Mutations in an antibody Fv directed at a Cellvibrionales ubiquinone-binding protein

The target is a ubiquinone-binding protein from Cellvibrionales: MTTSINRTALLSYSSQQMFNIVNDILSYPDYMDNCVGSEILKQNESSMVARLDLKKGFLQHSFTTHNTLQEPERIIMALEKGPFDKFKGEWVFKELDKNSCKVSLDLEFEFSSFAIGLASNQLFTSVANNLVDALTARAREVYG

The starting Fv, numbered sequentially along each chain, is: VH: QVQLVQSGAEVKKPGSSVKVSCKASGYTFTTYRTHWVRQAPGQGLEWMGWITPSYGNTQYNEKFKGRVTITADKSTSTAYMELSSLRSEDTAVYYCARLTSADNYWGQGTTVTVSS VL: DIQMTQSPSSLSASVGDRVTITCKASQNVGDLLAWYQQKPGKAPKSLISSYNDRTSGVPSRFSGSGSGTDFTLTISSLQPEDFATYFCQQPFGNLRTFGQGTKVEIK

Modelled complex:
């Protein structure tokens, strides 16, 4: 079963500001529910390989994405390693004016094991559904 | 090449403080955590904490919380670890390291000897 | 906090022996566990990454296995240069927890 997440927000922050928030994966554990760890494995100007660790109760998962960075407009996420048969994602930061943007997240995933994956699917779905709100609150913390 | 070069050995008295430096080169210092790990003579590795230099945020092993301070200077790509209220059991080799799930790079180690 | 317990703490073996070192986590750490080798007077060296890949230049006689709480490092045919202390390490949740180490002595 493929899960699709589509979220959009209009924000009073520039596309560059929101790109910086989304791309700061090392801070995710500080404010993102159920994210307990993060790590950059490799980074250059156009790409980042990053791991996120998720936990809820006894349920623990890590996954790693290869992110293609088109700063400040887009982040394309492909699965490098994780409990998915299918995973792809895209952030788009559309500049509306110099101090505002439209942030969009499109995410698809399919968990690789149905019997083991029901609670895991609920965890990943919950994190993904709350992601734009969490990043919005973080932007307010960082930029005011 | 990724390289971490640490300051030289130190001899300290109980109750004093030590500050060890770790200069990074060959990679973007601000995007990776710098870890500090120590090893007492004949003992295993003990993780002390890390810093993310871009924001200066840290996490410490609870055992050392209150005595350890980890800082970074982005302009010189240098991390620092300061341990206060030294005791004889703090005698160890102190390592800085860039640790990831894919690869690891270690400094050469700094011997700190605490004796009266 | 996650504790990592290695077994045995030390062992003696002959060249050519199969050596197995285990590492047990106090709670589930998923698939993420790394192995390090440390020779006397040297900084630790990565053997097996947290993704269970041998680090560049590491001989194929080294392999890692396991998941959840129980992990194993295997040296399929011990060589004289494998005299060292071996550590496991878990990276889950932004913490780094090392096992206490296993000293391998060559007879």
């Amino acid at each position: 079963m493929t899960t699709s997440i589509n979220r959009t927000a209009l924000l009073s922050y520039s596309s560059q500001q929101m790109f910086n928030i989304v791309n700061d994966i090392l801070s995710y554990p500080d404010y993102m529910d159920n994210c307990v760890g993060s790590e950059i494995l490799k980074q250059n100007e156009s790409s980042m390989v990053a791991r996120l660790d998720l936990k809820k109760g006894f349920l623990q998962h890590s996954f790693t994405t290869h992110n293609t960075l088109q700063e400040p407009e887009r982040i394309i996420m492909a699965l490098e390693k994780g409990p998915f048969d299918k995973f792809k994602g895209e952030w788009v930061f559309k500049e509306l004016d110099k101090n505002s943007c439209k942030v969009s997240l499109d995410l698809e995933f399919e968990f690789s094991s149905f019997a083991i994956g029901l609670a895991s699917n609920q965890l990943f779905t919950s994190v993904a559904n709350n992601l734009v709100d969490a990043l919005t609150a973080r932007a307010r913390e960082v930029y005011g | 090449q990724v390289q971490l070069v640490q300051s030289g050995a130190e001899v300290k008295k109980p109750g004093s403080s030590v500050k060890v430096s770790c200069k990074a080169s060959g990679y973007t210092f601000t995007t990776y955590r710098t870890h500090w790990v120590r090893q007492a003579p004949g003992q295993g590795l003990e993780w002390m904490g890390w810093i993310t230099p871009s924001y200066g945020n840290t996490q410490y092993n609870e055992k050392f919380k209150g005595r350890v301070t980890i800082t970074a200077d982005k302009s010189t790509s240098t991390a620092y670890m300061e341990l206060s209220s030294l005791r004889s059991e703090d005698t160890a080799v102190y390592y800085c390291a860039r640790l990831t799930s894919a690869d690891n790079y270690w400094g050469q180690g700094t011997t700190v000897t605490v004796s009266s | 906090d996650i504790q990592m317990t290695q077994s045995p703490s030390s062992l003696s073996a002959s060249v050519g022996d199969r050596v197995t070192i285990t590492c047990k986590a106090s709670q589930n750490v998923g698939d993420l566990l790394a192995w390090y080798q440390q020779k006397p007077g040297k900084a630790p060296k990565s053997l097996i990454s947290s993704y269970n890949d041998r680090t560049s230049g590491v001989p194929s006689r080294f392999s890692g296995s396991g998941s959840g709480t129980d992990f194993t490092l295997t040296i399929s045919s011990l060589q004289p240069e494998d005299f060292a202390t071996y550590f496991c390490q878990q990276p889950f949740g932004n913490l780094r927890t090392f096992g206490q180490g296993t000293k391998v002595e060559i007879k």

All structures and outcomes are computed rather than measured, with the effect of each mutation judged from the predicted interface.

Design 1, heavy R33F+Y55R with light G93S, is a far poorer predicted binder than the starting Fv, which remains the template. Heavy Phe33 still lies against target Leu26 but cannot make the arginine's hydrogen bonds to the backbone of target Leu26 and Ser38. The bonds from heavy Tyr55 to target Asp24 and from light Gly93 to target Asp53 also disappear, and the Fv shifts. These losses probably contribute, but their effects cannot be separated.

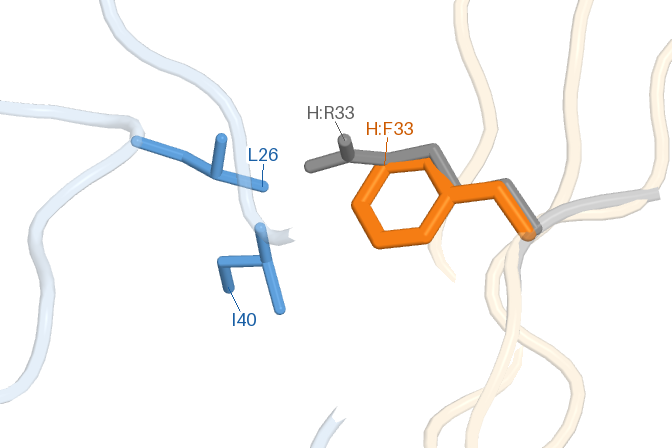
Heavy R33F near target Leu26 and Ile40, with the old binder laid onto the new pose, the old side chain gray, the new one orange and target residues blue. In every panel, a dashed line is a polar contact in that particular model; the text follows the consensus of the predictions, so the two can differ.

Light V29L, in design 2, leaves predicted affinity about the same and is not kept. Light Val29 only grazes target Gln60, and the longer leucine finds no steady partner.

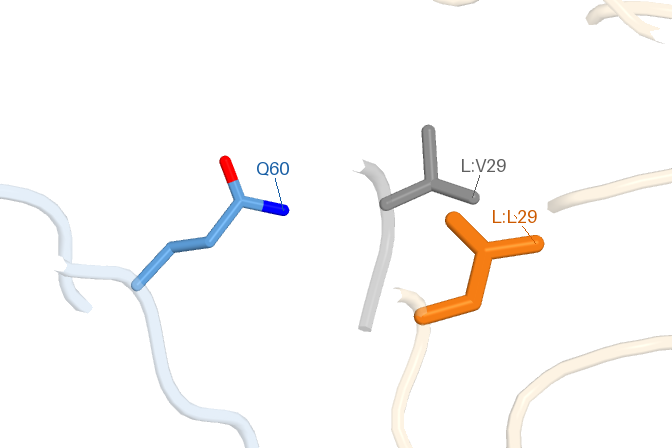
Light V29L beside target Gln60.

With heavy T31R, design 3 is predicted to bind about as well as the template, which is retained. Arginine keeps the threonine's packing against target Gln43 and adds hydrogen bonds to it, while heavy Thr100 loses contact with target Glu39. The new bonds may do little more than replace bonds to water.

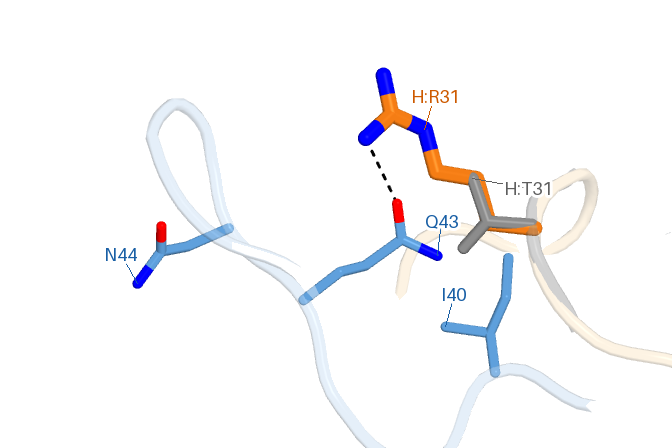
Heavy T31R with target Ile40, Gln43 and Asn44.

Design 4 carries light F92H and is predicted to bind far more weakly. In the template, light Phe92 in CDR-L3 rests against target Val36, Asp53, Lys55 and Gln60. With histidine, the Fv cannot be placed reliably on the target. The smaller, more polar ring is probably a poor cover for the valine and the aliphatic parts of its neighbours. Phenylalanine stays.

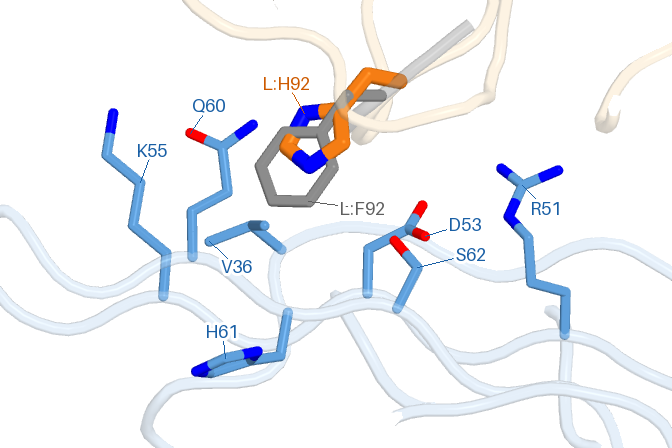
Light F92H among target residues including Val36, Asp53, Lys55 and Gln60.

In design 5, heavy Y32T+R33T with light N94Y, the modelled interaction gets much weaker and the mutations are dropped. No dependable binding orientation emerges, so only the old contacts offer clues. Short threonines may fail to replace heavy Tyr32 against target Ile40 and heavy Arg33 at the target backbone, while tyrosine may be too bulky where light Asn94 meets target Gly37.

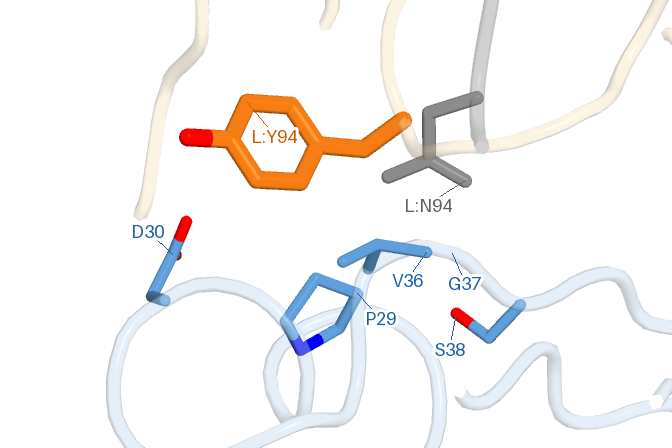
Light N94Y near target Pro29, Gly37 and Ser38.

Design 6, light N94L, is predicted to bind better. Light Asn94 touches target Gly37 and hydrogen-bonds to the backbone of target Ser38. Leucine gives up that bond but keeps the glycine contact and reaches target Pro29, whose nonpolar ring plausibly suits an aliphatic partner. The gain comes even though heavy Ser101 loses a hydrogen bond to target Glu39. This design becomes the template.

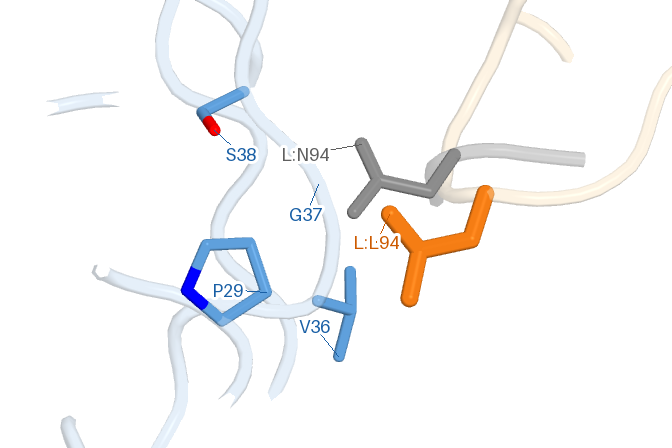
Light N94L with target Pro29, Val36, Gly37 and Ser38.

Heavy Y32H+N57L+S101G gives design 7 essentially unchanged predicted affinity, and none of the mutations is carried forward. Heavy His32 stays against target Ile40, bonding to its backbone in place of that of target Gln43. Heavy Leu57 loses the asparagine's hydrogen bond to target Asp30, and heavy Gly101 loses the serine's bonds to target Glu39 and Arg51. New bonds from heavy Arg98 and Thr100, to target Leu41 and Arg51 respectively, may compensate.

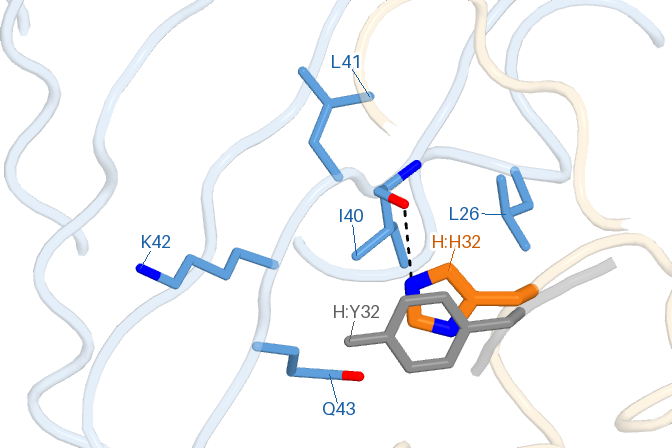
Heavy Y32H beside target Leu26 and the stretch from Ile40 to Gln43.

For design 8, heavy R33Y with light N28T+Y51E, predicted affinity is far lower, and the template stands. The geometry of the complex is uncertain. The mutations remove heavy Arg33 from its backbone partners, alter light Asn28 beside target Gln60, and replace light Tyr51, which bonds to target Thr64 and lies against target Lys81. Each replacement of heavy Arg33 has accompanied a large loss, suggesting that it matters, although none isolates it.

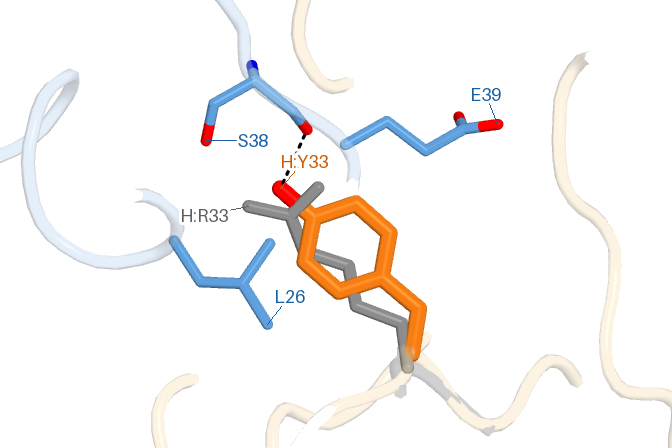
Heavy R33Y with target Leu26, Ser38 and Glu39.

Design 9 combines heavy Y32R with light F92H+L94F and is a much poorer predicted binder, so it is set aside. The replaced residues cover target Ile40, Val36 and Pro29, among others, and the variant has no well-defined placement. Because light F92H causes a large loss alone, the result says little about the other two mutations.

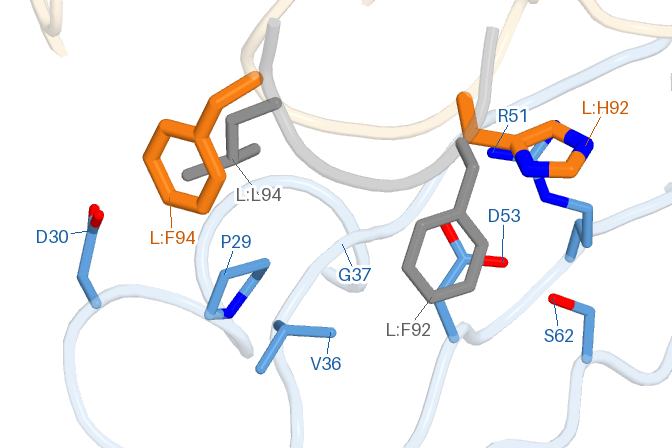
Light F92H+L94F laid onto the earlier design's pose, near target Pro29, Val36, Gly37 and Asp53.

Heavy L99F, in design 10, makes no appreciable difference to the modelled interaction and is not adopted. Leucine and phenylalanine alike only brush target Glu39, so the larger side chain at this CDR-H3 position adds little to the interface.

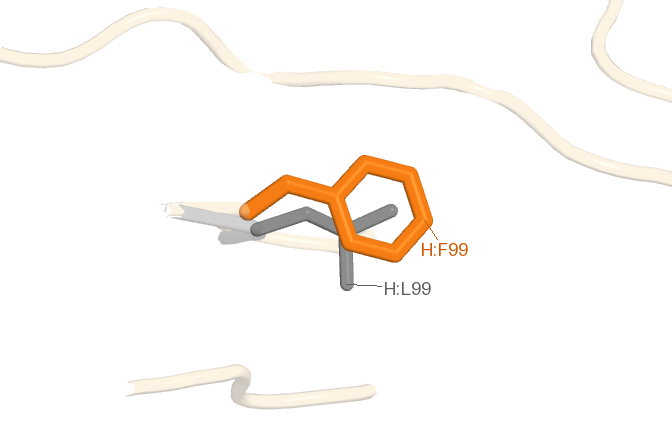
Heavy L99F, with no target residue close enough to be drawn.

Design 11, light L32G, is predicted to bind much as the template does and is not kept. Removing the side chain ends its packing against target Arg51, and the heavy chain loses some contacts with target Leu26 and Asp30. Heavy Ser101, however, now packs against that arginine and regains its bond to target Glu39, which may offset the losses.

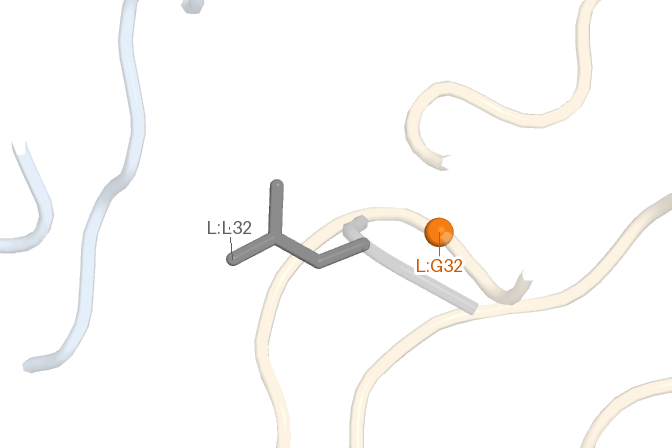
Light L32G, with the old binder laid onto the new pose and no target residue near enough to show.

With heavy N57K, design 12 is predicted to bind more tightly and becomes the template. The hydrogen bond from heavy Asn57 to target Asp30 gives way to a salt bridge. Nearby, heavy Tyr55 trades its packing on target Asp24 for contacts with target Leu26 and Ser27. Charge pairing is the likely benefit, consistent with the lack of gain in design 7, which has an uncharged leucine here.

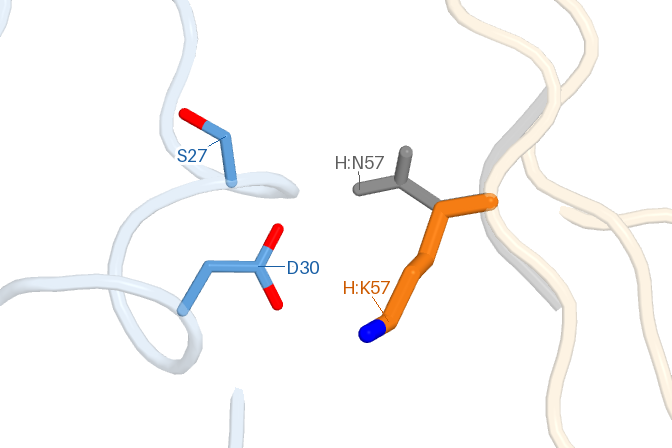
Heavy N57K with target Ser27 and Asp30.

Predicted affinity holds level in design 13, heavy T52N, and the template is unchanged. Asparagine sits against target Leu26 as threonine does. Heavy Thr31 gains a hydrogen bond to target Gln43, while heavy Tyr55 loses contacts with target Leu26, Ser27 and Asp30.

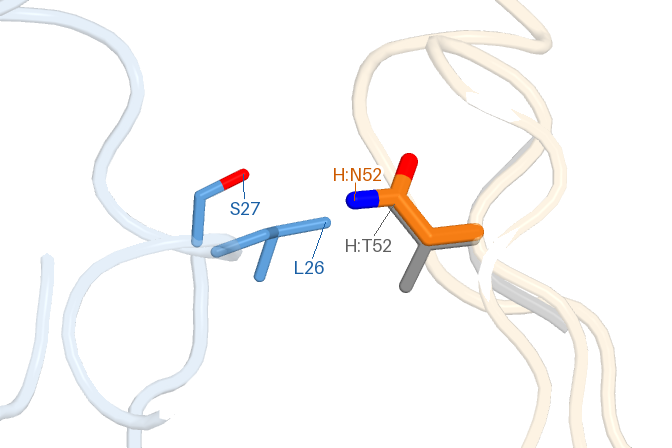
Heavy T52N beside target Leu26 and Ser27.

In design 14, heavy T31L+T52N with light P91A, the modelled interaction gets stronger, and all three mutations enter the template. The mutated positions keep their partners: heavy Leu31 lies on target Ile40 and Gln43, heavy Asn52 meets target Leu26, and the backbone of light Ala91 bonds to target Arg51. Elsewhere, heavy Tyr55 moves to target Val142, and light Asp31 forms a salt bridge with target Lys81. Since heavy T52N is neutral alone, the gain may reflect the more hydrophobic leucine, a less constrained CDR-L3 or the combination. The contacts do not settle which.

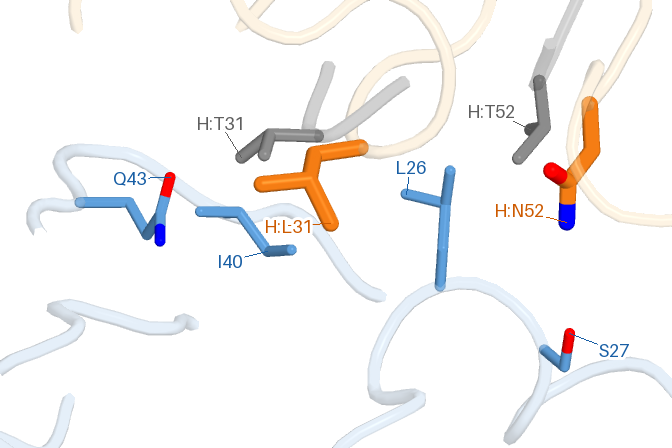
Heavy T31L+T52N with target Leu26, Ser27, Ile40 and Gln43.

Design 15, heavy Y32G with light F92L+R96Y, is predicted to bind worse and is discarded. Heavy Gly32 has no ring to lay on target Ile40. Light Leu92 keeps its contact with target Gln60 but no longer reaches target Val36 or Asp53, and light Tyr96 cannot form the arginine's salt bridge with target Glu39. Heavy Arg33 pairs with that glutamate instead, while heavy Ser101 loses its bonds to it. Any of these losses could contribute.

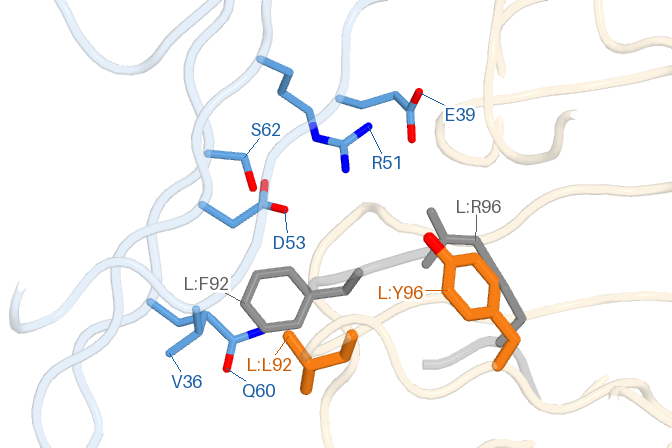
Light F92L+R96Y among target residues including Val36, Glu39, Asp53 and Gln60.

The best design overall is design 14, which carries heavy T31L+T52N+N57K and light P91A+N94L. It is a far better predicted binder than the starting Fv, and its interface is modelled with confidence.

Its sequence is: VH: QVQLVQSGAEVKKPGSSVKVSCKASGYTFTLYRTHWVRQAPGQGLEWMGWINPSYGKTQYNEKFKGRVTITADKSTSTAYMELSSLRSEDTAVYYCARLTSADNYWGQGTTVTVSS VL: DIQMTQSPSSLSASVGDRVTITCKASQNVGDLLAWYQQKPGKAPKSLISSYNDRTSGVPSRFSGSGSGTDFTLTISSLQPEDFATYFCQQAFGLLRTFGQGTKVEIK

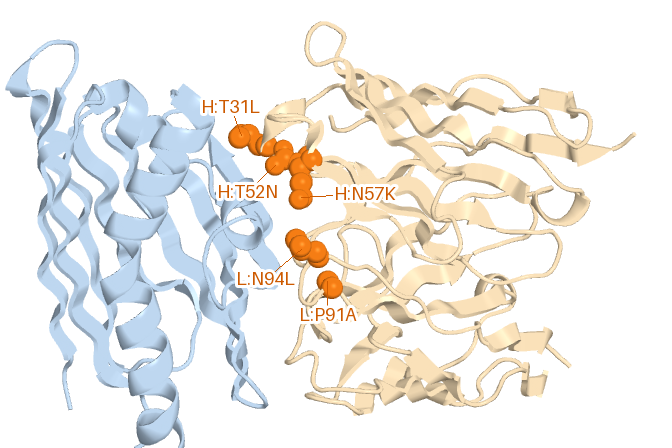
The whole final complex, with the target pale blue, the binder pale orange and side chains that differ from the start as orange spheres.

Against this target, the predictions favor nonpolar side chains on exposed nonpolar patches. The clearest cases are in CDR-L3, with a phenylalanine at light 92 across target Val36, Asp53 and Gln60, and a leucine at light 94 against target Pro29 and Gly37. Heavy Leu31 and Tyr32 similarly cover target Ile40, although their separate contributions are untested.

The predictions also favor positive charges opposite the target's acidic residues. Lysine at heavy 57 helps beside target Asp30, though in the best design the pair is in contact without a salt bridge, and light Arg96 pairs with target Glu39. Hydrogen bonds complete the interface, notably from heavy Arg33 to the backbone of target Leu26 and Ser38, and from the CDR-L3 backbone to target Arg51 and Asp53.

Histidine at light 92 is the most clearly disfavored change. On the weaker evidence of combined mutations, the predictions also argue against replacing heavy Arg33 or light Arg96, removing the ring at heavy 32, or placing an aromatic residue at light 94. Larger side chains at marginal positions such as light 29 and heavy 99 bring no predicted gain.